Variants of a minibinder against a bacterial DUF2283 domain-containing protein

The target is a bacterial DUF2283 domain-containing protein: MGKVVVYYNKDSDTLDIWFGNHEDEVICEEAGEKIIFKKDKEGKVIGIEKLYVSKTLCISKSISVEVVVA

The starting minibinder is: MAHVFIFLVDDDAVIVLIDKNHNVKVFLVQGGELRQLAKVNVPPREYAEDVLKALEKPYGKYGSKFLKLKKVVEEKLRKLEN

Here is the predicted structure of the unmutated complex.
């Protein structure tokens, strides 16, 4: 298992959550509610992108992100 | 304040998005697929309960993954209540 990487792109207002290597992405699918699946060539979901983050999460200055291992 | 929680259990991920208006969305990433399990608007004291209720469907109330998630979900989300 690699790492989970969280990236916020202010210019595109997107929050990306990667479970795999983003360089392996070949497929993007929209899943509704402004969420896009990032998939590798085998169709495995390796990342999730939330669009319009500031508008849909109503953030103005910051967002708290926490990764928790169960 | 808005919160994003990413709970990792074995090879699964549970993503909880909470906005400042108390809208809570729960997503499950499992087996290379993503599913939305819940979309609710509840006060902070109910966040953990509603997230766990949503997780009962894929995992079962007595499943090992559910029990692991219950511990950390309660720990993290109950801190958001007053």

Nothing here is measured in a lab; every structure and every effect is a computed prediction.

The first design carries A2R. The binder's A2, in a loop, rests against target L57 and forms a backbone hydrogen bond with target S64. Placed in the starting sequence, the swap leaves predicted binding about where it was. Arginine keeps the hydrogen bond but gives up the packing, which therefore seems to matter little. The start remains the current lead.

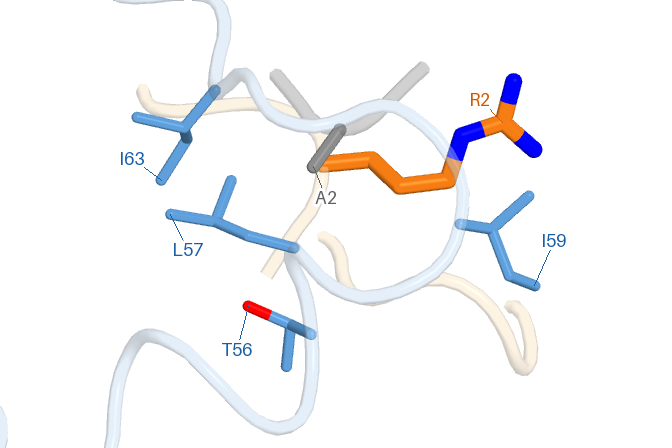
A2R is shown with the old side chain in gray, the new one in orange, and target T56, L57, I59 and I63 in blue. Dashes in these pictures mark polar contacts in a single prediction; a bond that most other predictions lack is treated as absent in the text.

L8N changes a leucine in the binder's first strand that touches target V4 and V67 and pairs its backbone with target V68 and A70. As a result of the swap, predicted affinity decreases. The complex cannot be modelled reliably, so the new contacts are unknown. A polar amide probably suits these valines poorly, and L8 stays.

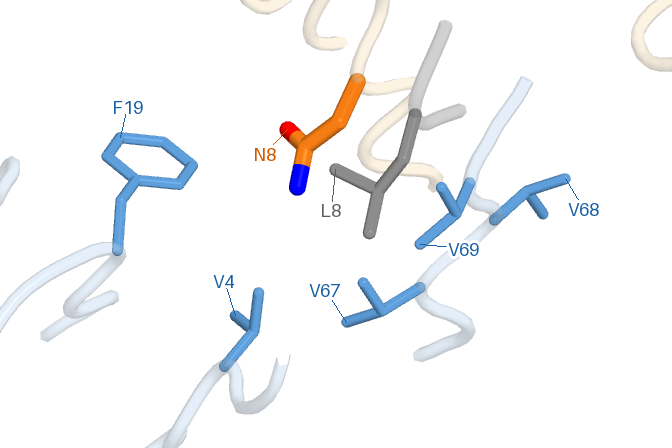
L8N is shown with target V4, F19, V67, V68 and V69.

L17F alters a second-strand leucine that has no consistent contact with the target. Following the swap, the modelled complex shows improved binding. Phenylalanine lies against target I35 and K50, so the larger ring probably spans a gap that leucine cannot. This design becomes the current lead.

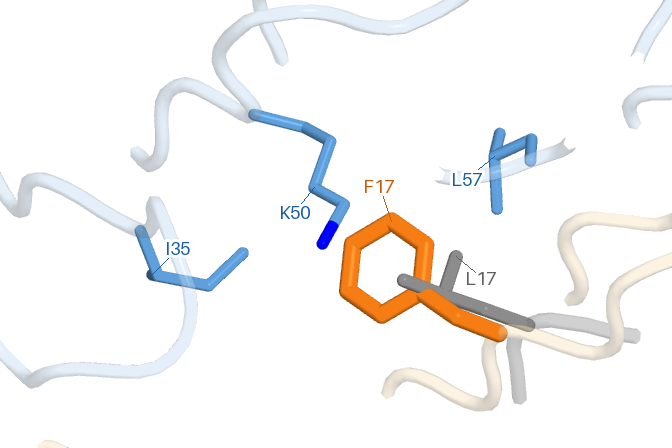
L17F is shown with target I35, K50 and L57.

K76N replaces a lysine in the binder's second helix that forms a salt bridge with target E66 and touches target V68. The binder ends up predicted to bind about as well as before. Asparagine retains only the V68 contact, suggesting that the salt bridge is dispensable. The swap is not carried forward.

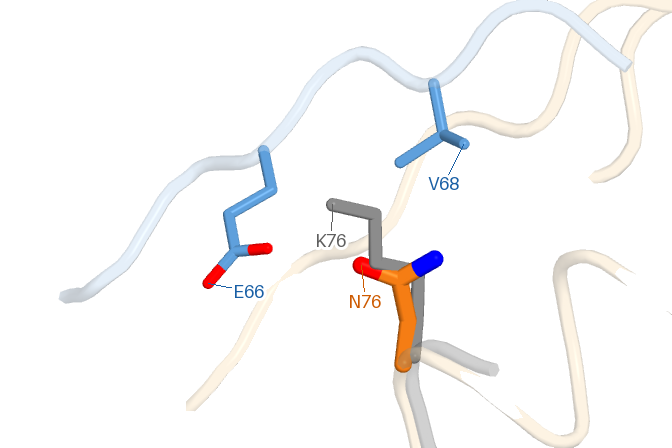
K76N is shown with target E66 and V68.

I15V shortens a second-strand residue that sits against target I48. The binder is now expected to bind the target more readily. Valine touches the same I48, so the contacts do not explain the gain. The swap joins L17F in the current lead.

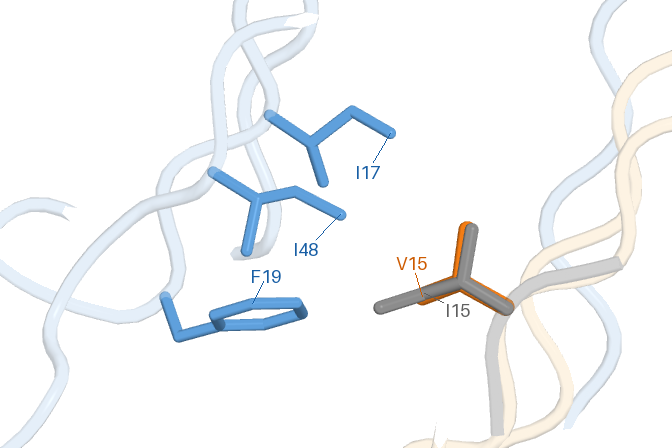
I15V is shown with target I17, F19 and I48.

L34A trims a fourth-strand leucine that contacts target F37, V45 and I48. Placed in the current lead, it shifts predicted binding favorably. Alanine keeps F37 and V45, while binder F27 gains contact with target F37 and binder V29 with target I48. Less bulk may let these neighbors settle onto the hydrophobic surface. The swap is kept.

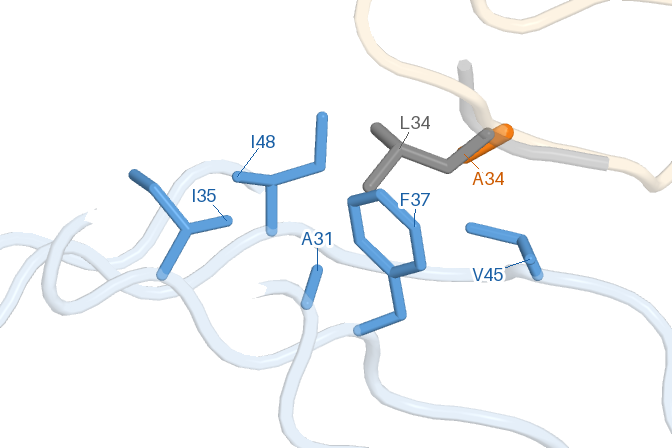
L34A is shown with target I35, F37, V45 and I48.

M1S changes the binder's first residue, which only grazes target S62 and S64. As a result, computed affinity increases. Serine makes no lasting contact, though binder K20 gains a hydrogen bond to the backbone of target C58. Nothing at the swapped position itself accounts for the improvement. This design becomes the current lead.

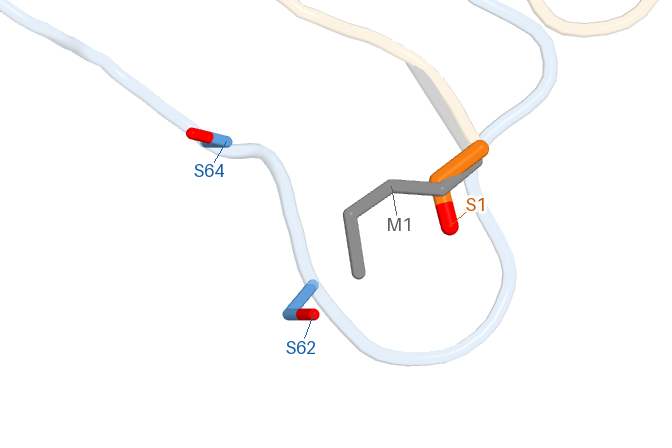
M1S is shown with target S62 and S64.

K76Y puts a ring in place of the helix lysine that pairs with target E66 and touches target V68. Following the swap, the complex shows severely impaired binding in the prediction. Tyrosine finds no stable contact, binder V9 leaves target A70, and binder K20 leaves target C58. Since asparagine is tolerated here, the ring's bulk is a likelier cause than the missing salt bridge. K76 stays.

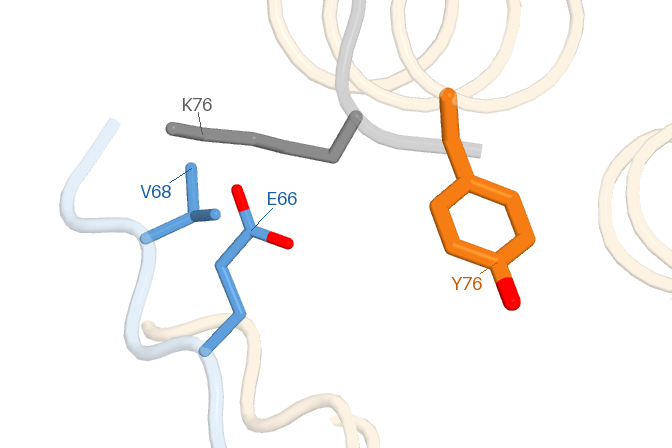
K76Y is shown with target E66 and V68.

I6R replaces a first-strand isoleucine that nestles among target V4, I17 and V67, with backbone hydrogen bonds to target E66 and V68. The binder ends up with far worse predicted binding. No dependable bound arrangement emerges, but a long, charged side chain is plausibly wrong in both shape and chemistry for this nonpolar site. The swap is dropped.

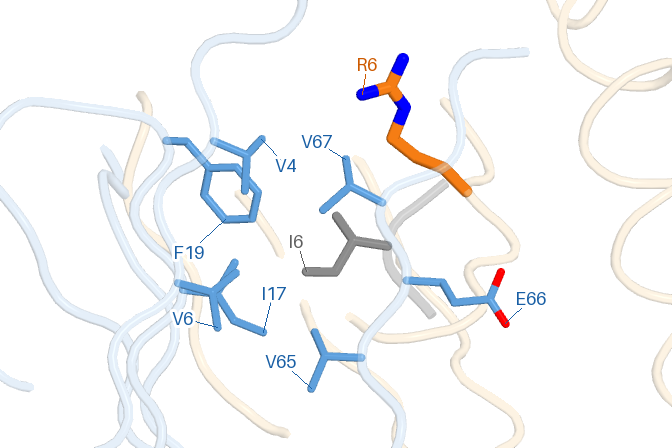
I6R is laid onto the earlier design's pose, with target V4, V6, I17 and V67.

K20A cuts back a loop lysine that touches target C58 and hydrogen bonds to its backbone. The binder is predicted to bind much as before. Alanine instead makes a backbone hydrogen bond with target L57, so the loop apparently manages without the long side chain. The current lead is unchanged.

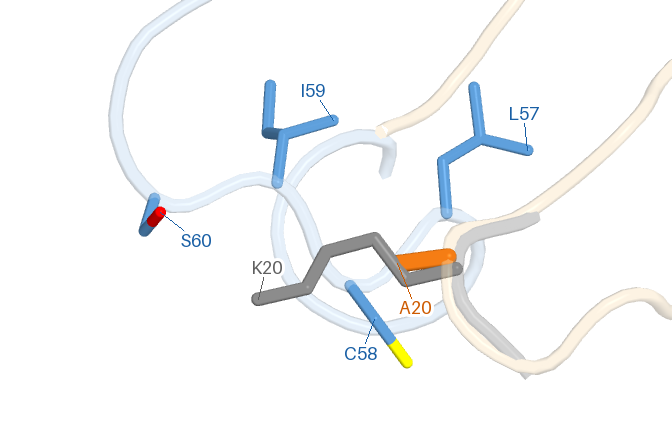
K20A is shown with target L57, C58, I59 and S60.

V72Y enlarges a second-helix valine that lies against target V68 and A70. Placed in the current lead, it shifts modelled binding unfavorably. Tyrosine touches the same residues, so the contacts offer no explanation, although crowding is possible. V72 stays.

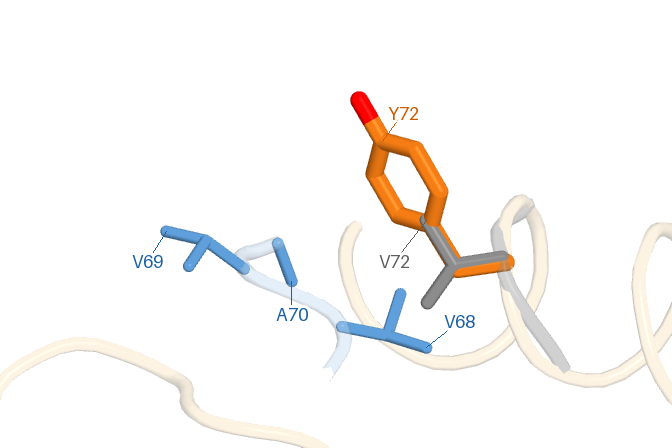
V72Y is shown with target V68, V69 and A70.

I6M exchanges the isoleucine among target V4, I17 and V67 for another nonpolar residue. As a result, predicted affinity decreases sharply. Methionine preserves the backbone pairing and touches target V6, I17 and V67, but no longer target V4; binder K20 also loses its hydrogen bond to target C58. Taken with I6R, this suggests that the site needs isoleucine's compact, branched shape as well as its hydrophobicity. The swap is set aside.

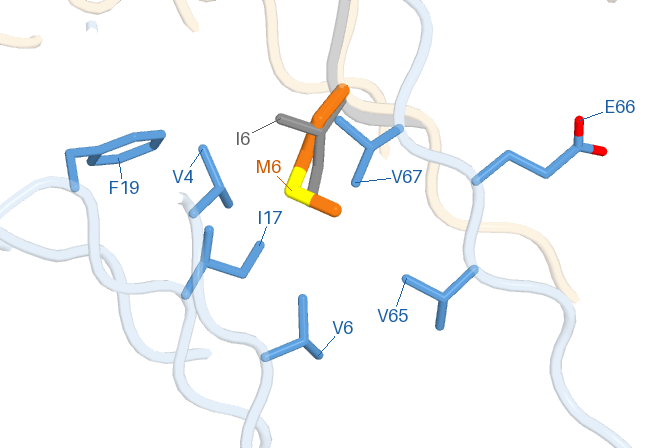
I6M is shown with target V4, V6, I17 and V67.

V4N changes a valine in the binder's first strand that contacts target I63 and V65 and pairs its backbone with target S64 and E66. Following the swap, the modelled complex shows impaired binding. Asparagine keeps the pairing, trades target I63 for L15, and adds a hydrogen bond to the S64 backbone. Other contacts shift too, with binder H3 leaving target S64 and binder F17 reaching target I48. The added bond probably fails to repay the cost of placing an amide among nonpolar side chains. The valine stays.

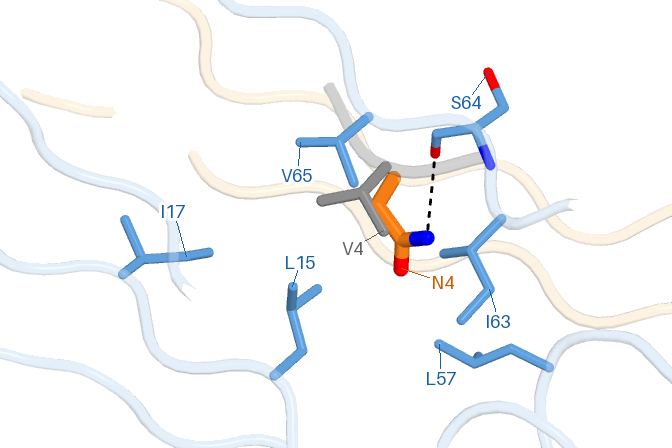
V4N is shown with target L15, I63, S64 and V65.

D19M replaces a second-strand aspartate that leans on target L57. The binder ends up binding far worse in the prediction. Methionine has no persistent target contact, binder V9 loses target A70, and binder K20 loses its hydrogen bond to target C58. The short, polar aspartate may help position the adjoining loop, and the current lead retains it.

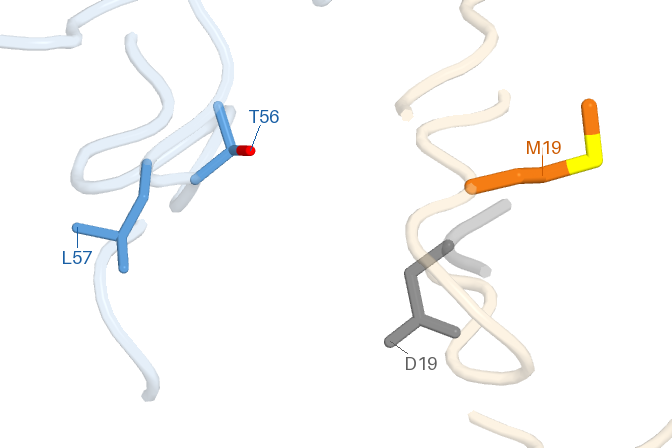
D19M is shown with target T56 and L57.

H3N alters a first-strand histidine that rests on target S64. The binder is expected to bind about as readily as before. Asparagine only brushes S64, while binder A13 picks up target M1 and binder F17 picks up target L57. Either these changes offset one another or the histidine contributes little. The swap is not adopted.

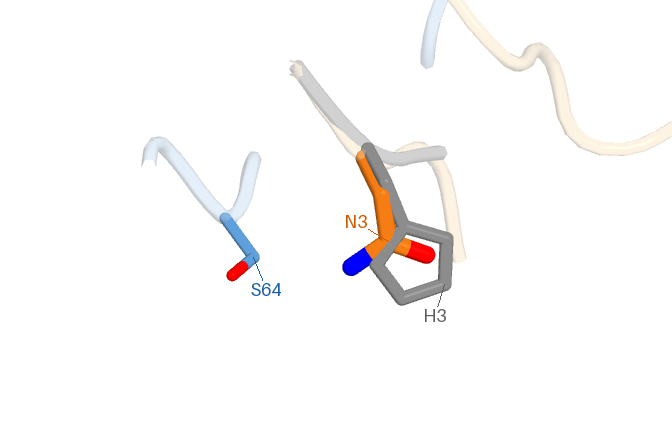
H3N is shown with target S64.

V29R introduces a charge at a third-strand valine that touches target F19 and I48. Placed in the current lead, it leaves computed binding roughly where it was. Arginine keeps F19, loses I48 and hydrogen bonds to the backbone of target V45, but also approaches the positive charge of target K44. Gains and losses may cancel, and V29 stays.

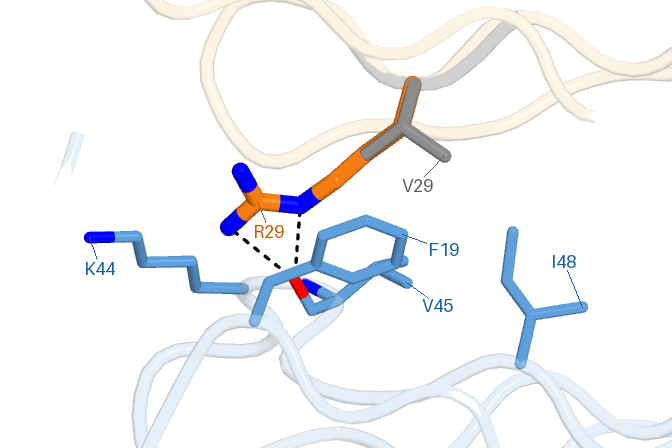
V29R is shown with target F19, K44, V45 and I48.

I6Y places an aromatic residue where the binder's isoleucine meets target V4, I17 and V67. As a result, predicted affinity falls steeply. The binder cannot be placed on the target with any certainty. The ring is probably too large, consistent with the shape preference inferred from arginine and methionine. I6 stays.

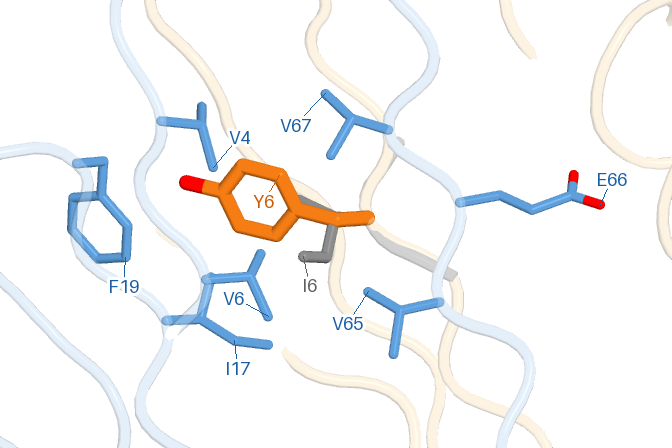
I6Y is laid onto the earlier design's pose, with target V4, V6, I17 and V67.

K20V substitutes a small branched residue for the loop lysine that touches and hydrogen bonds to target C58. Following the swap, the modelled complex shows essentially unchanged binding. Valine still contacts C58 and forms a backbone hydrogen bond with target L57. As with alanine, the lysine's charge and length seem unnecessary. The current lead stands.

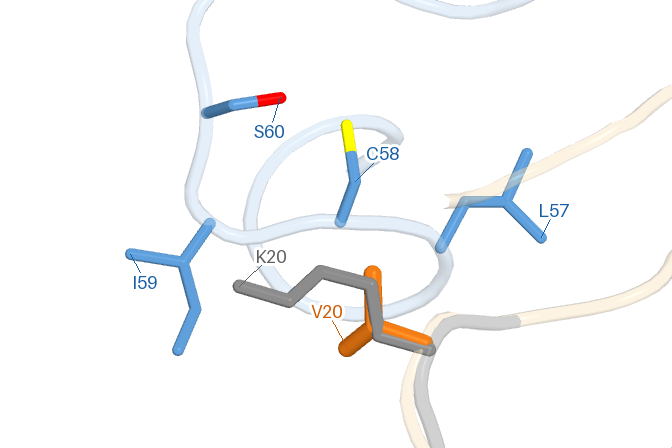
K20V is shown with target L57, C58, I59 and S60.

The best design overall combines M1S, I15V, L17F and L34A, has a confidently modelled interface, and is predicted to bind far better than the start: SAHVFIFLVDDDAVVVFIDKNHNVKVFLVQGGEARQLAKVNVPPREYAEDVLKALEKPYGKYGSKFLKLKKVVEEKLRKLEN

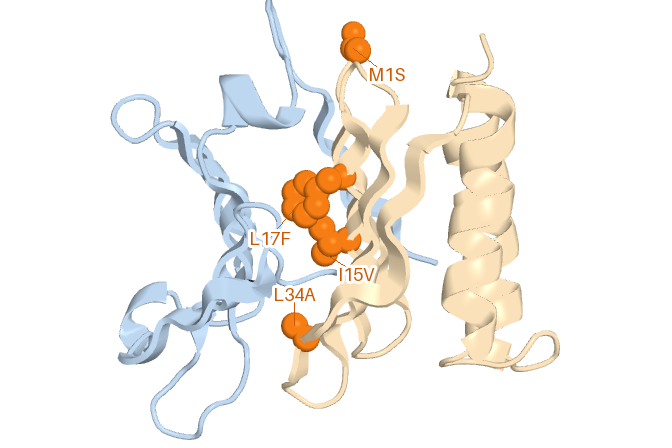
The final complex is shown with the target in pale blue, the binder in pale orange, and side chains that differ from the start as orange spheres.

The predictions favor a binder whose first strand pairs with the target backbone from S64 to A70 and presents well-fitted aliphatic side chains: valine at binder position 4, isoleucine at 6 and leucine at 8. Asparagine at 4 or 8 is best avoided, and at 6 arginine, tyrosine and even methionine all carry a large predicted cost.

Across the binder's other strands, the predictions favor phenylalanine at 17, reaching target I35 and K50, along with the smaller valine at 15 and alanine at 34. Binder F27, V29 and A34 together cover target F19, I35, F37, V45 and I48. Serine is preferred to methionine at binder position 1, aspartate is worth keeping at 19, and tyrosine is to be avoided at helix positions 72 and 76, which face target V68. Binder positions 2, 3, 20 and 29 tolerate the swaps tried, as 76 tolerates asparagine, so nonpolar fit appears to count for more than the side-chain hydrogen bonds and salt bridge tested.